# A minibinder against ribosomal protein uS5: review of a variant series

The starting design is a 94-residue minibinder that lies against small ribosomal subunit protein uS5 with its first helix and first strand.

Target sequence: MEKYNREEFEEVIVDIGRVTKVVKGGRRFRFTALVVVGNRNGLVGFGYGKAKEVPDAMRKAIDDAFKNIIHVKIKGTTIPHDVEVKYNASRMLLRPASEGTGVIAGGSARPIIELAGIKDILTKSLGSNNSANVVRATIKALSLLKS

Starting design: MSEEERKREERRLVRKYMMMLAPVFGYDMEHDDINFFSFEFINGIVTIVFREQKGKKVEIKEEYRLNLDEFVELARRKSAEERRLVREERRRRQ

The binder's strand pairs with a target strand through backbone hydrogen bonds, from binder Asn35, Phe37 and Phe39 to target Arg18, Ile16 and Ile13, respectively. On the binder's helix, Met18, Met19, Ala22 and Pro23 cover a nonpolar patch formed by target Ile13, Pro55 and Met58. Toward one end of that helix, binder Arg15 forms a salt bridge with target Glu11, and at the other, binder Met29 and Glu30 rest against target Phe31.

All structures and changes in binding described here come from computation, and none has been measured. Each candidate is built on and compared with the best design so far, called the template.

## 1. R11H, G26Y and I42D

With R11H, G26Y and I42D together, the modelled interface deteriorates sharply. In the template, binder Arg11 lies against target Glu10, binder Gly26 grazes target Phe31 and Val54, and binder Ile42 meets target Glu114. The candidate cannot be placed reliably, so its contacts are unknown. An aspartate near Glu114 could be repelled, and a tyrosine may be too large for the space beside Phe31, but no single mutation can be blamed.

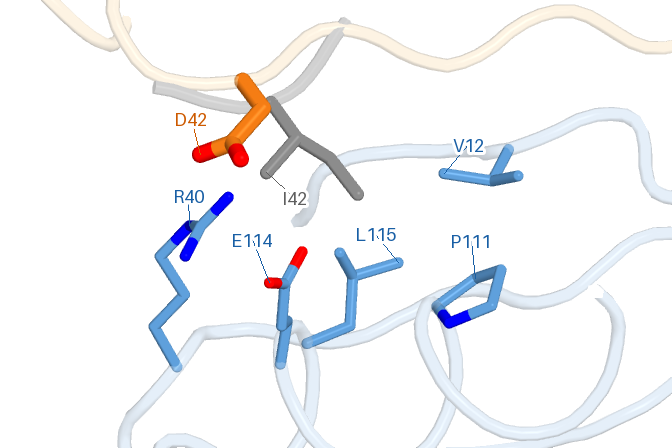
I42D laid onto the template's pose, with the old side chain gray, the new one orange and target residues, including Arg40 and Glu114, blue. These views use one predicted model apiece and draw its polar contacts as dashes; the text follows the consensus of the predictions, so the two can differ.

## 2. F37V

On its own, F37V is predicted to be severely damaging. Binder Phe37 both packs against target Ile16 and pairs with its backbone, whereas the valine candidate has no dependable binding mode. Valine suits a strand and has the same backbone groups, so the starting design probably relies on the larger side chain.

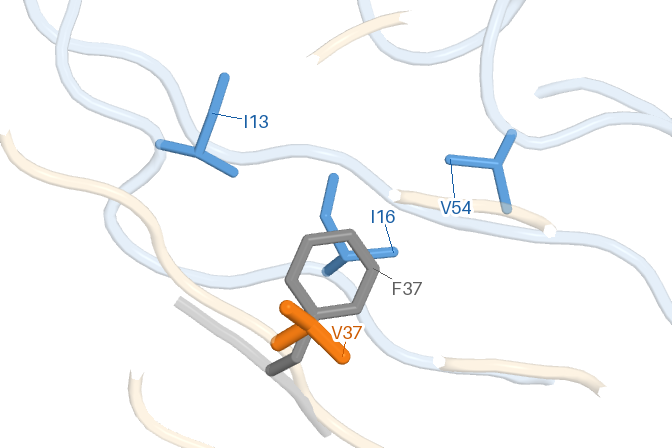
F37V laid onto the template's pose, beside target Ile13, Ile16 and Val54.

## 3. F39A

The modelled interface deteriorates greatly with F39A. Binder Phe39 contributes packing and a backbone hydrogen bond at target Ile13, and with only a methyl group left, the binder's position becomes uncertain. The lost nonpolar surface may be more than this template can spare.

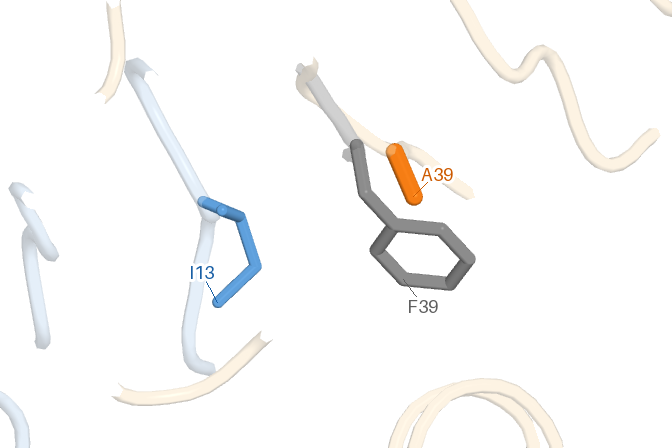
F39A superimposed on the template's pose, next to target Ile13.

## 4. M18F, M29F and F41T

Combining M18F, M29F and F41T is predicted to be highly damaging. In the template, binder Met18 sits against target Ile13 and Met58, and binder Met29 lies along target Ile16, Gly17, Arg18 and Phe31. Binder Phe41 only skims target Glu10 and Arg40. No trustworthy complex emerges for the candidate. Rigid rings may fit poorly where flexible methionines lay, though their effects cannot be separated from that of F41T.

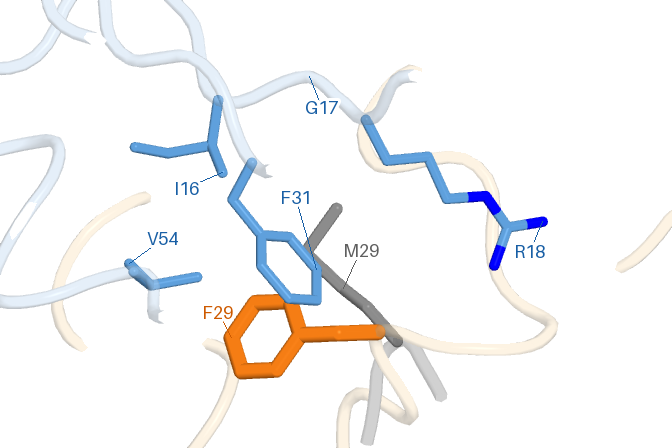
M29F with target Ile16, Gly17, Arg18, Phe31 and Val54.

## 5. F39I

F39I makes the modelled interface deteriorate steeply. The binder has no settled placement, so it is unclear whether isoleucine could take over the ring's contact with target Ile13. Isoleucine is hydrophobic and favors strands, which suggests that those properties alone do not replace Phe39 in the starting design.

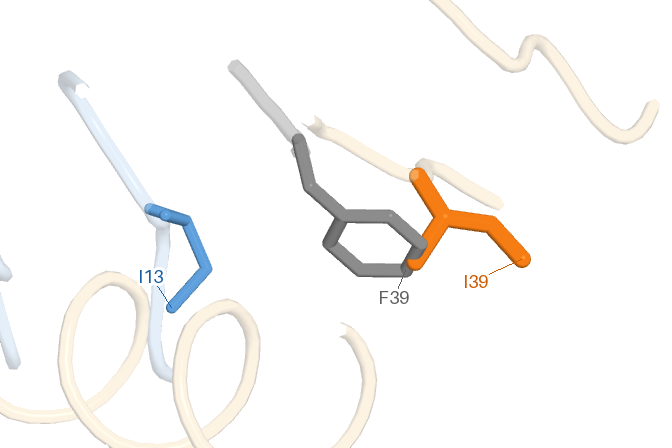
F39I overlaid on the template's pose, with target Ile13.

## 6. I42L

The conservative mutation I42L is predicted to be very damaging. Binder Ile42 rests against target Glu114, while the leucine candidate yields no reliable arrangement. Moving the side-chain branch away from the backbone could affect packing or strand preference, but the contacts do not explain so large an effect. The starting design is still the template.

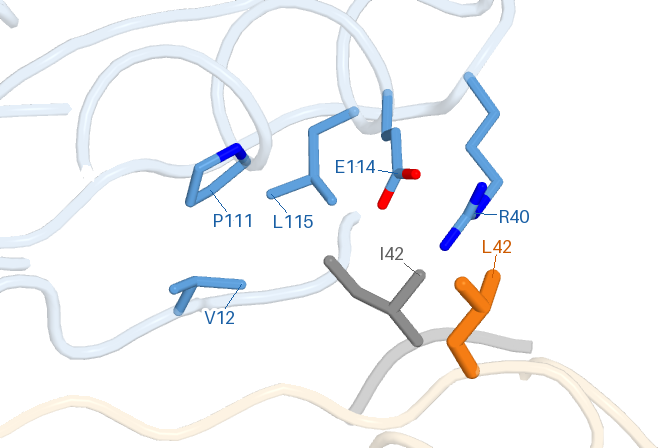
I42L laid onto the template's pose, near target Val12, Arg40, Pro111, Glu114 and Leu115.

## 7. G26Q

With G26Q, the modelled interface improves greatly. Binder Gly26 hardly reaches target Phe31 and Val54. Glutamine packs against both and against target Glu53, and it hydrogen bonds to the backbone of Val54. Farther away, a salt bridge appears between binder Arg8 and target Glu8.

The likely explanation is that glutamine fills a gap with its methylene groups while its amide finds a backbone partner, adding both contact area and a directional anchor. This candidate becomes the template.

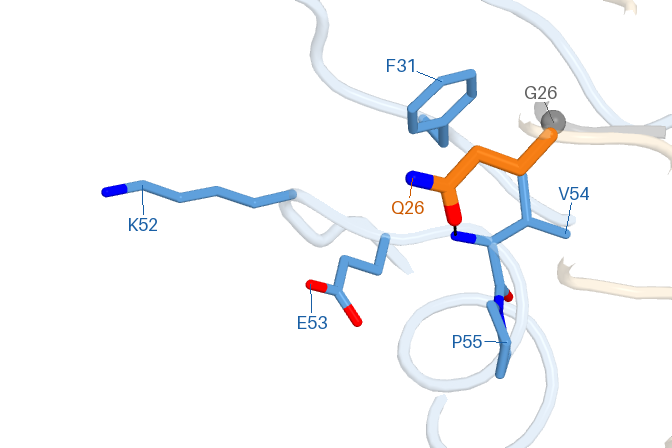
G26Q among target Phe31, Lys52, Glu53, Val54 and Pro55.

## 8. M29V, N35Y and F37L

Together, M29V, N35Y and F37L are predicted to be strongly damaging. Binder Val29 keeps the backbone hydrogen bond to target Arg18 and still touches Arg18 and Phe31, but lacks methionine's reach to Ile16 and Gly17. Binder Tyr35 loses the backbone pairing that Asn35 makes with Arg18 and only brushes the target strand. Binder Leu37 holds on to target Ile16 but gives up the contact with target Val54 that Phe37 has in this template. This end of the interface seems to loosen, with each mutation's share unresolved.

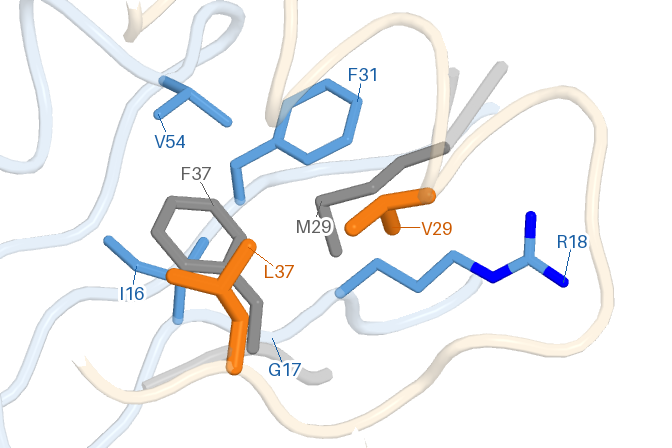
M29V and F37L with target Ile16, Gly17, Arg18, Phe31 and Val54.

## 9. R15K, A22S and I34V

The modelled interface deteriorates when R15K, A22S and I34V are combined. Binder Lys15 preserves the salt bridge to target Glu11, but not arginine's hydrogen bond to the backbone of target Phe9. Binder Ser22 touches target Pro55 and Met58 as alanine does, now bringing a hydroxyl to a nonpolar patch. Binder loop residue 34 stays at the fringe of target Arg18. Either the missing bond or the added polarity could contribute, and neither is tested alone.

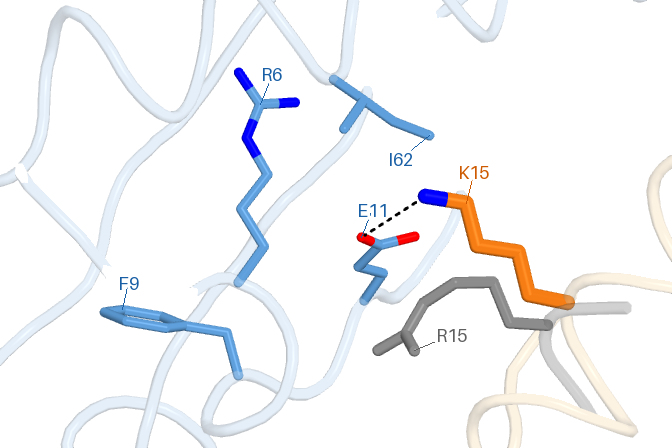
R15K with target Arg6, Phe9, Glu11 and Ile62.

## 10. F37W

F37W is predicted to be tolerated, with essentially no change. Binder Trp37 retains the backbone pairing and packing with target Ile16, although the contact with target Val54 drops out. There appears to be room for a larger ring but no reward for it, and the template keeps Phe37.

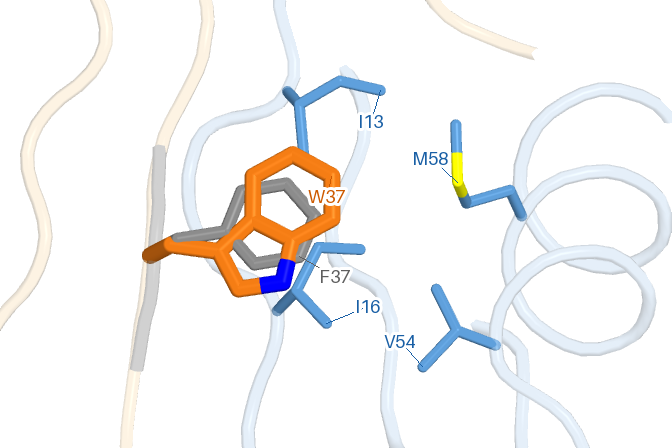
F37W beside target Ile13, Ile16, Val54 and Met58.

## 11. Q26F

Under Q26F, the modelled interface deteriorates drastically. Binder Gln26 fits against target Phe31, Glu53 and Val54, and its replacement leaves the binder without a credible position. Phenylalanine cannot make the side-chain hydrogen bond to the Val54 backbone, and its ring may crowd the site. Alongside the glycine comparison, this suggests that bulk alone is insufficient here. Gln26 stays.

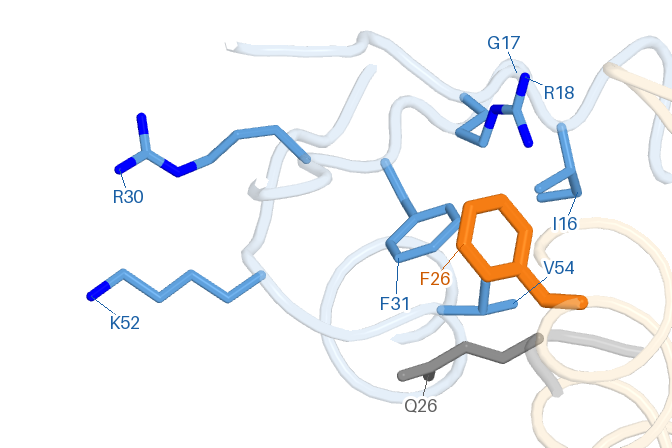
Q26F laid onto the template's pose, with target residues including Phe31, Lys52 and Val54.

## 12. F36K

F36K is predicted to be advantageous. Binder Phe36 leans on target Gly17, whereas lysine forms a salt bridge with target Asp15. Binder Asn35 also gains packing against target Arg18, while binder Met29 loses its packing against target Ile16, Gly17 and Arg18. Pairing with the acidic side chain plausibly offers more than laying a ring over glycine. Lys36 joins Gln26 in the template.

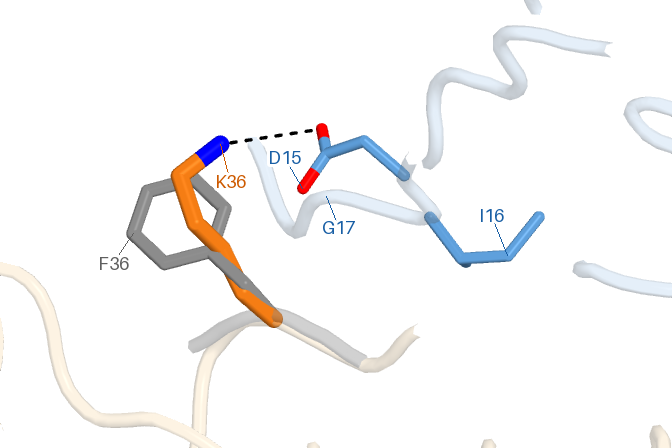
F36K with target Asp15, Ile16 and Gly17.

## 13. F39A

Made on the current template, F39A is predicted to be tolerated, leaving the interface about as good as before. Binder Ala39 maintains the backbone hydrogen bond and packing with target Ile13, though binder Met18 loses contact with target Met58.

The same mutation is very damaging in candidate 3. With Gln26 and Lys36 present, the binder presumably has enough support elsewhere to do without the ring. As there is no gain, the template is unchanged.

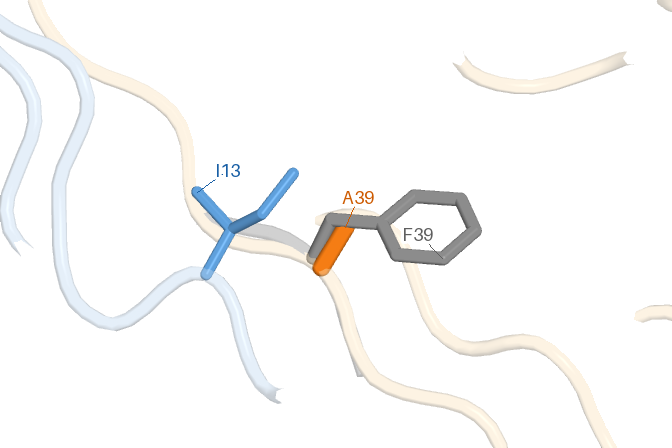
F39A next to target Ile13.

## 14. R15H, F37V and F39A

The modelled interface improves with R15H, F37V and F39A together. Binder His15 stays against target Glu11, with a hydrogen bond in place of arginine's salt bridge. Binder Val37 keeps its backbone bond to target Ile16 but loses the ring's packing against Ile16 and Val54. Binder Ala39 retains its contacts with target Ile13, and binder Met18 again parts from target Met58. Meanwhile, binder Arg11 gains packing against target Glu8 and Phe9 and a salt bridge to Glu8.

Smaller side chains may let the helix settle closer to this acidic stretch. F39A alone is neutral in candidate 13, but the gain cannot be assigned to either of the other mutations individually. All three enter the template.

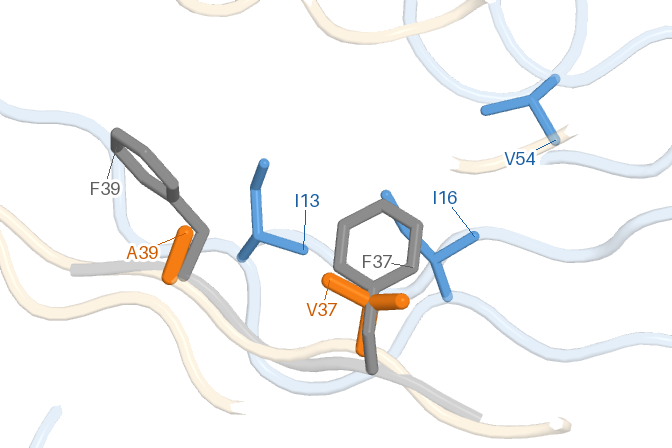
F37V and F39A with target Ile13, Ile16 and Val54.

## 15. E30F

E30F is predicted to be severely damaging. Binder Glu30 lies against target Phe29 and Phe31, yet phenylalanine in its place finds no lasting contact. The binder shifts, and its Arg8 loses packing with target Glu7 and the salt bridge to target Glu8. Binder Arg11 also loses a hydrogen bond to the Glu7 backbone. A poor fit at one end of the helix seems to disturb the other, even though the aromatic neighbors look suited to a ring.

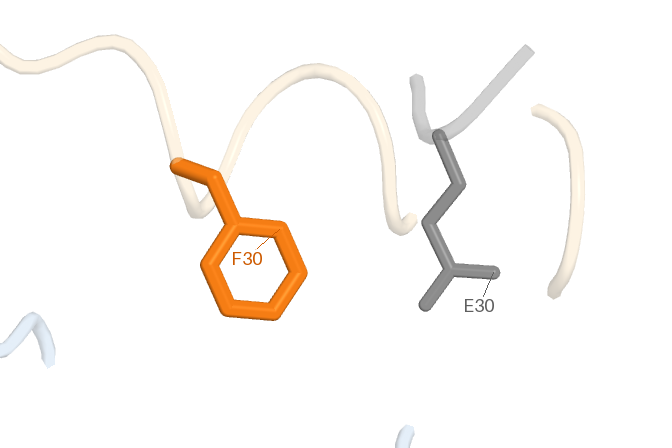
E30F, with the template binder laid onto the candidate's pose.

## 16. V37N

With V37N, the modelled interface deteriorates heavily. Binder Val37 pairs with the backbone of target Ile16, and the asparagine candidate cannot be positioned with any certainty. Asparagine is polar and less inclined to form strands than valine, phenylalanine or tryptophan, so it may unsettle the pairing in these nonpolar surroundings. Val37 is retained.

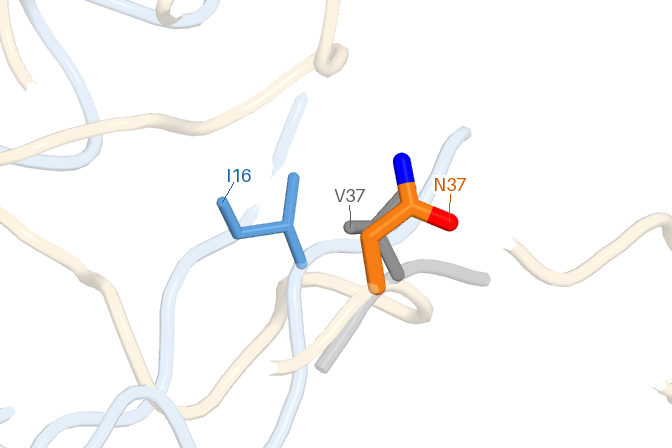
V37N laid onto the template's pose, beside target Ile16.

## The best design and what the predictions favor

Candidate 14 is the best of the series, with a modelled interface far better than that of the starting design. It carries R15H, G26Q, F36K, F37V and F39A.

Final sequence: MSEEERKREERRLVHKYMMMLAPVFQYDMEHDDINKVSAEFINGIVTIVFREQKGKKVEIKEEYRLNLDEFVELARRKSAEERRLVREERRRRQ

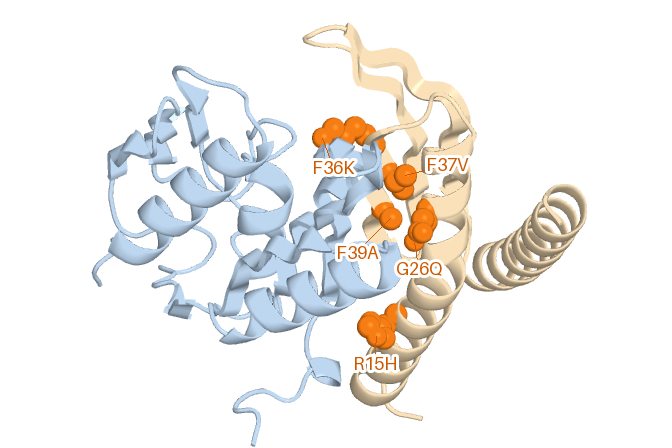
The whole final complex, with the target pale blue, the binder pale orange and side chains that differ from the start as orange spheres.

The predictions favor a binder whose strand pairs with target Ile13, Ile16 and Arg18, and whose helix covers target Ile13, Pro55 and Met58 with nonpolar residues at positions 18, 19, 22 and 23. The clearest side-chain preferences are glutamine at binder position 26, reaching the backbone of target Val54, and lysine at 36, facing target Asp15. Binder Arg8 and Arg11 complement target Glu8, and binder position 15 supplies a polar partner for target Glu11, although no single mutation isolates these roles.

On the binder's strand, positions 37 and 39 appear to need their rings in the starting design, but accept valine and alanine in the better-anchored final one. The predictions favor keeping position 37 hydrophobic and retaining Glu30 and Ile42, the latter tested only in the starting design. Support for binder Ala22, Met29 and Asn35 is less direct, since they change only in combinations. The substitutions to avoid are phenylalanine at binder position 26 or 30, asparagine at 37, and any trimming of the rings at 37 and 39 before the rest of the interface is secure.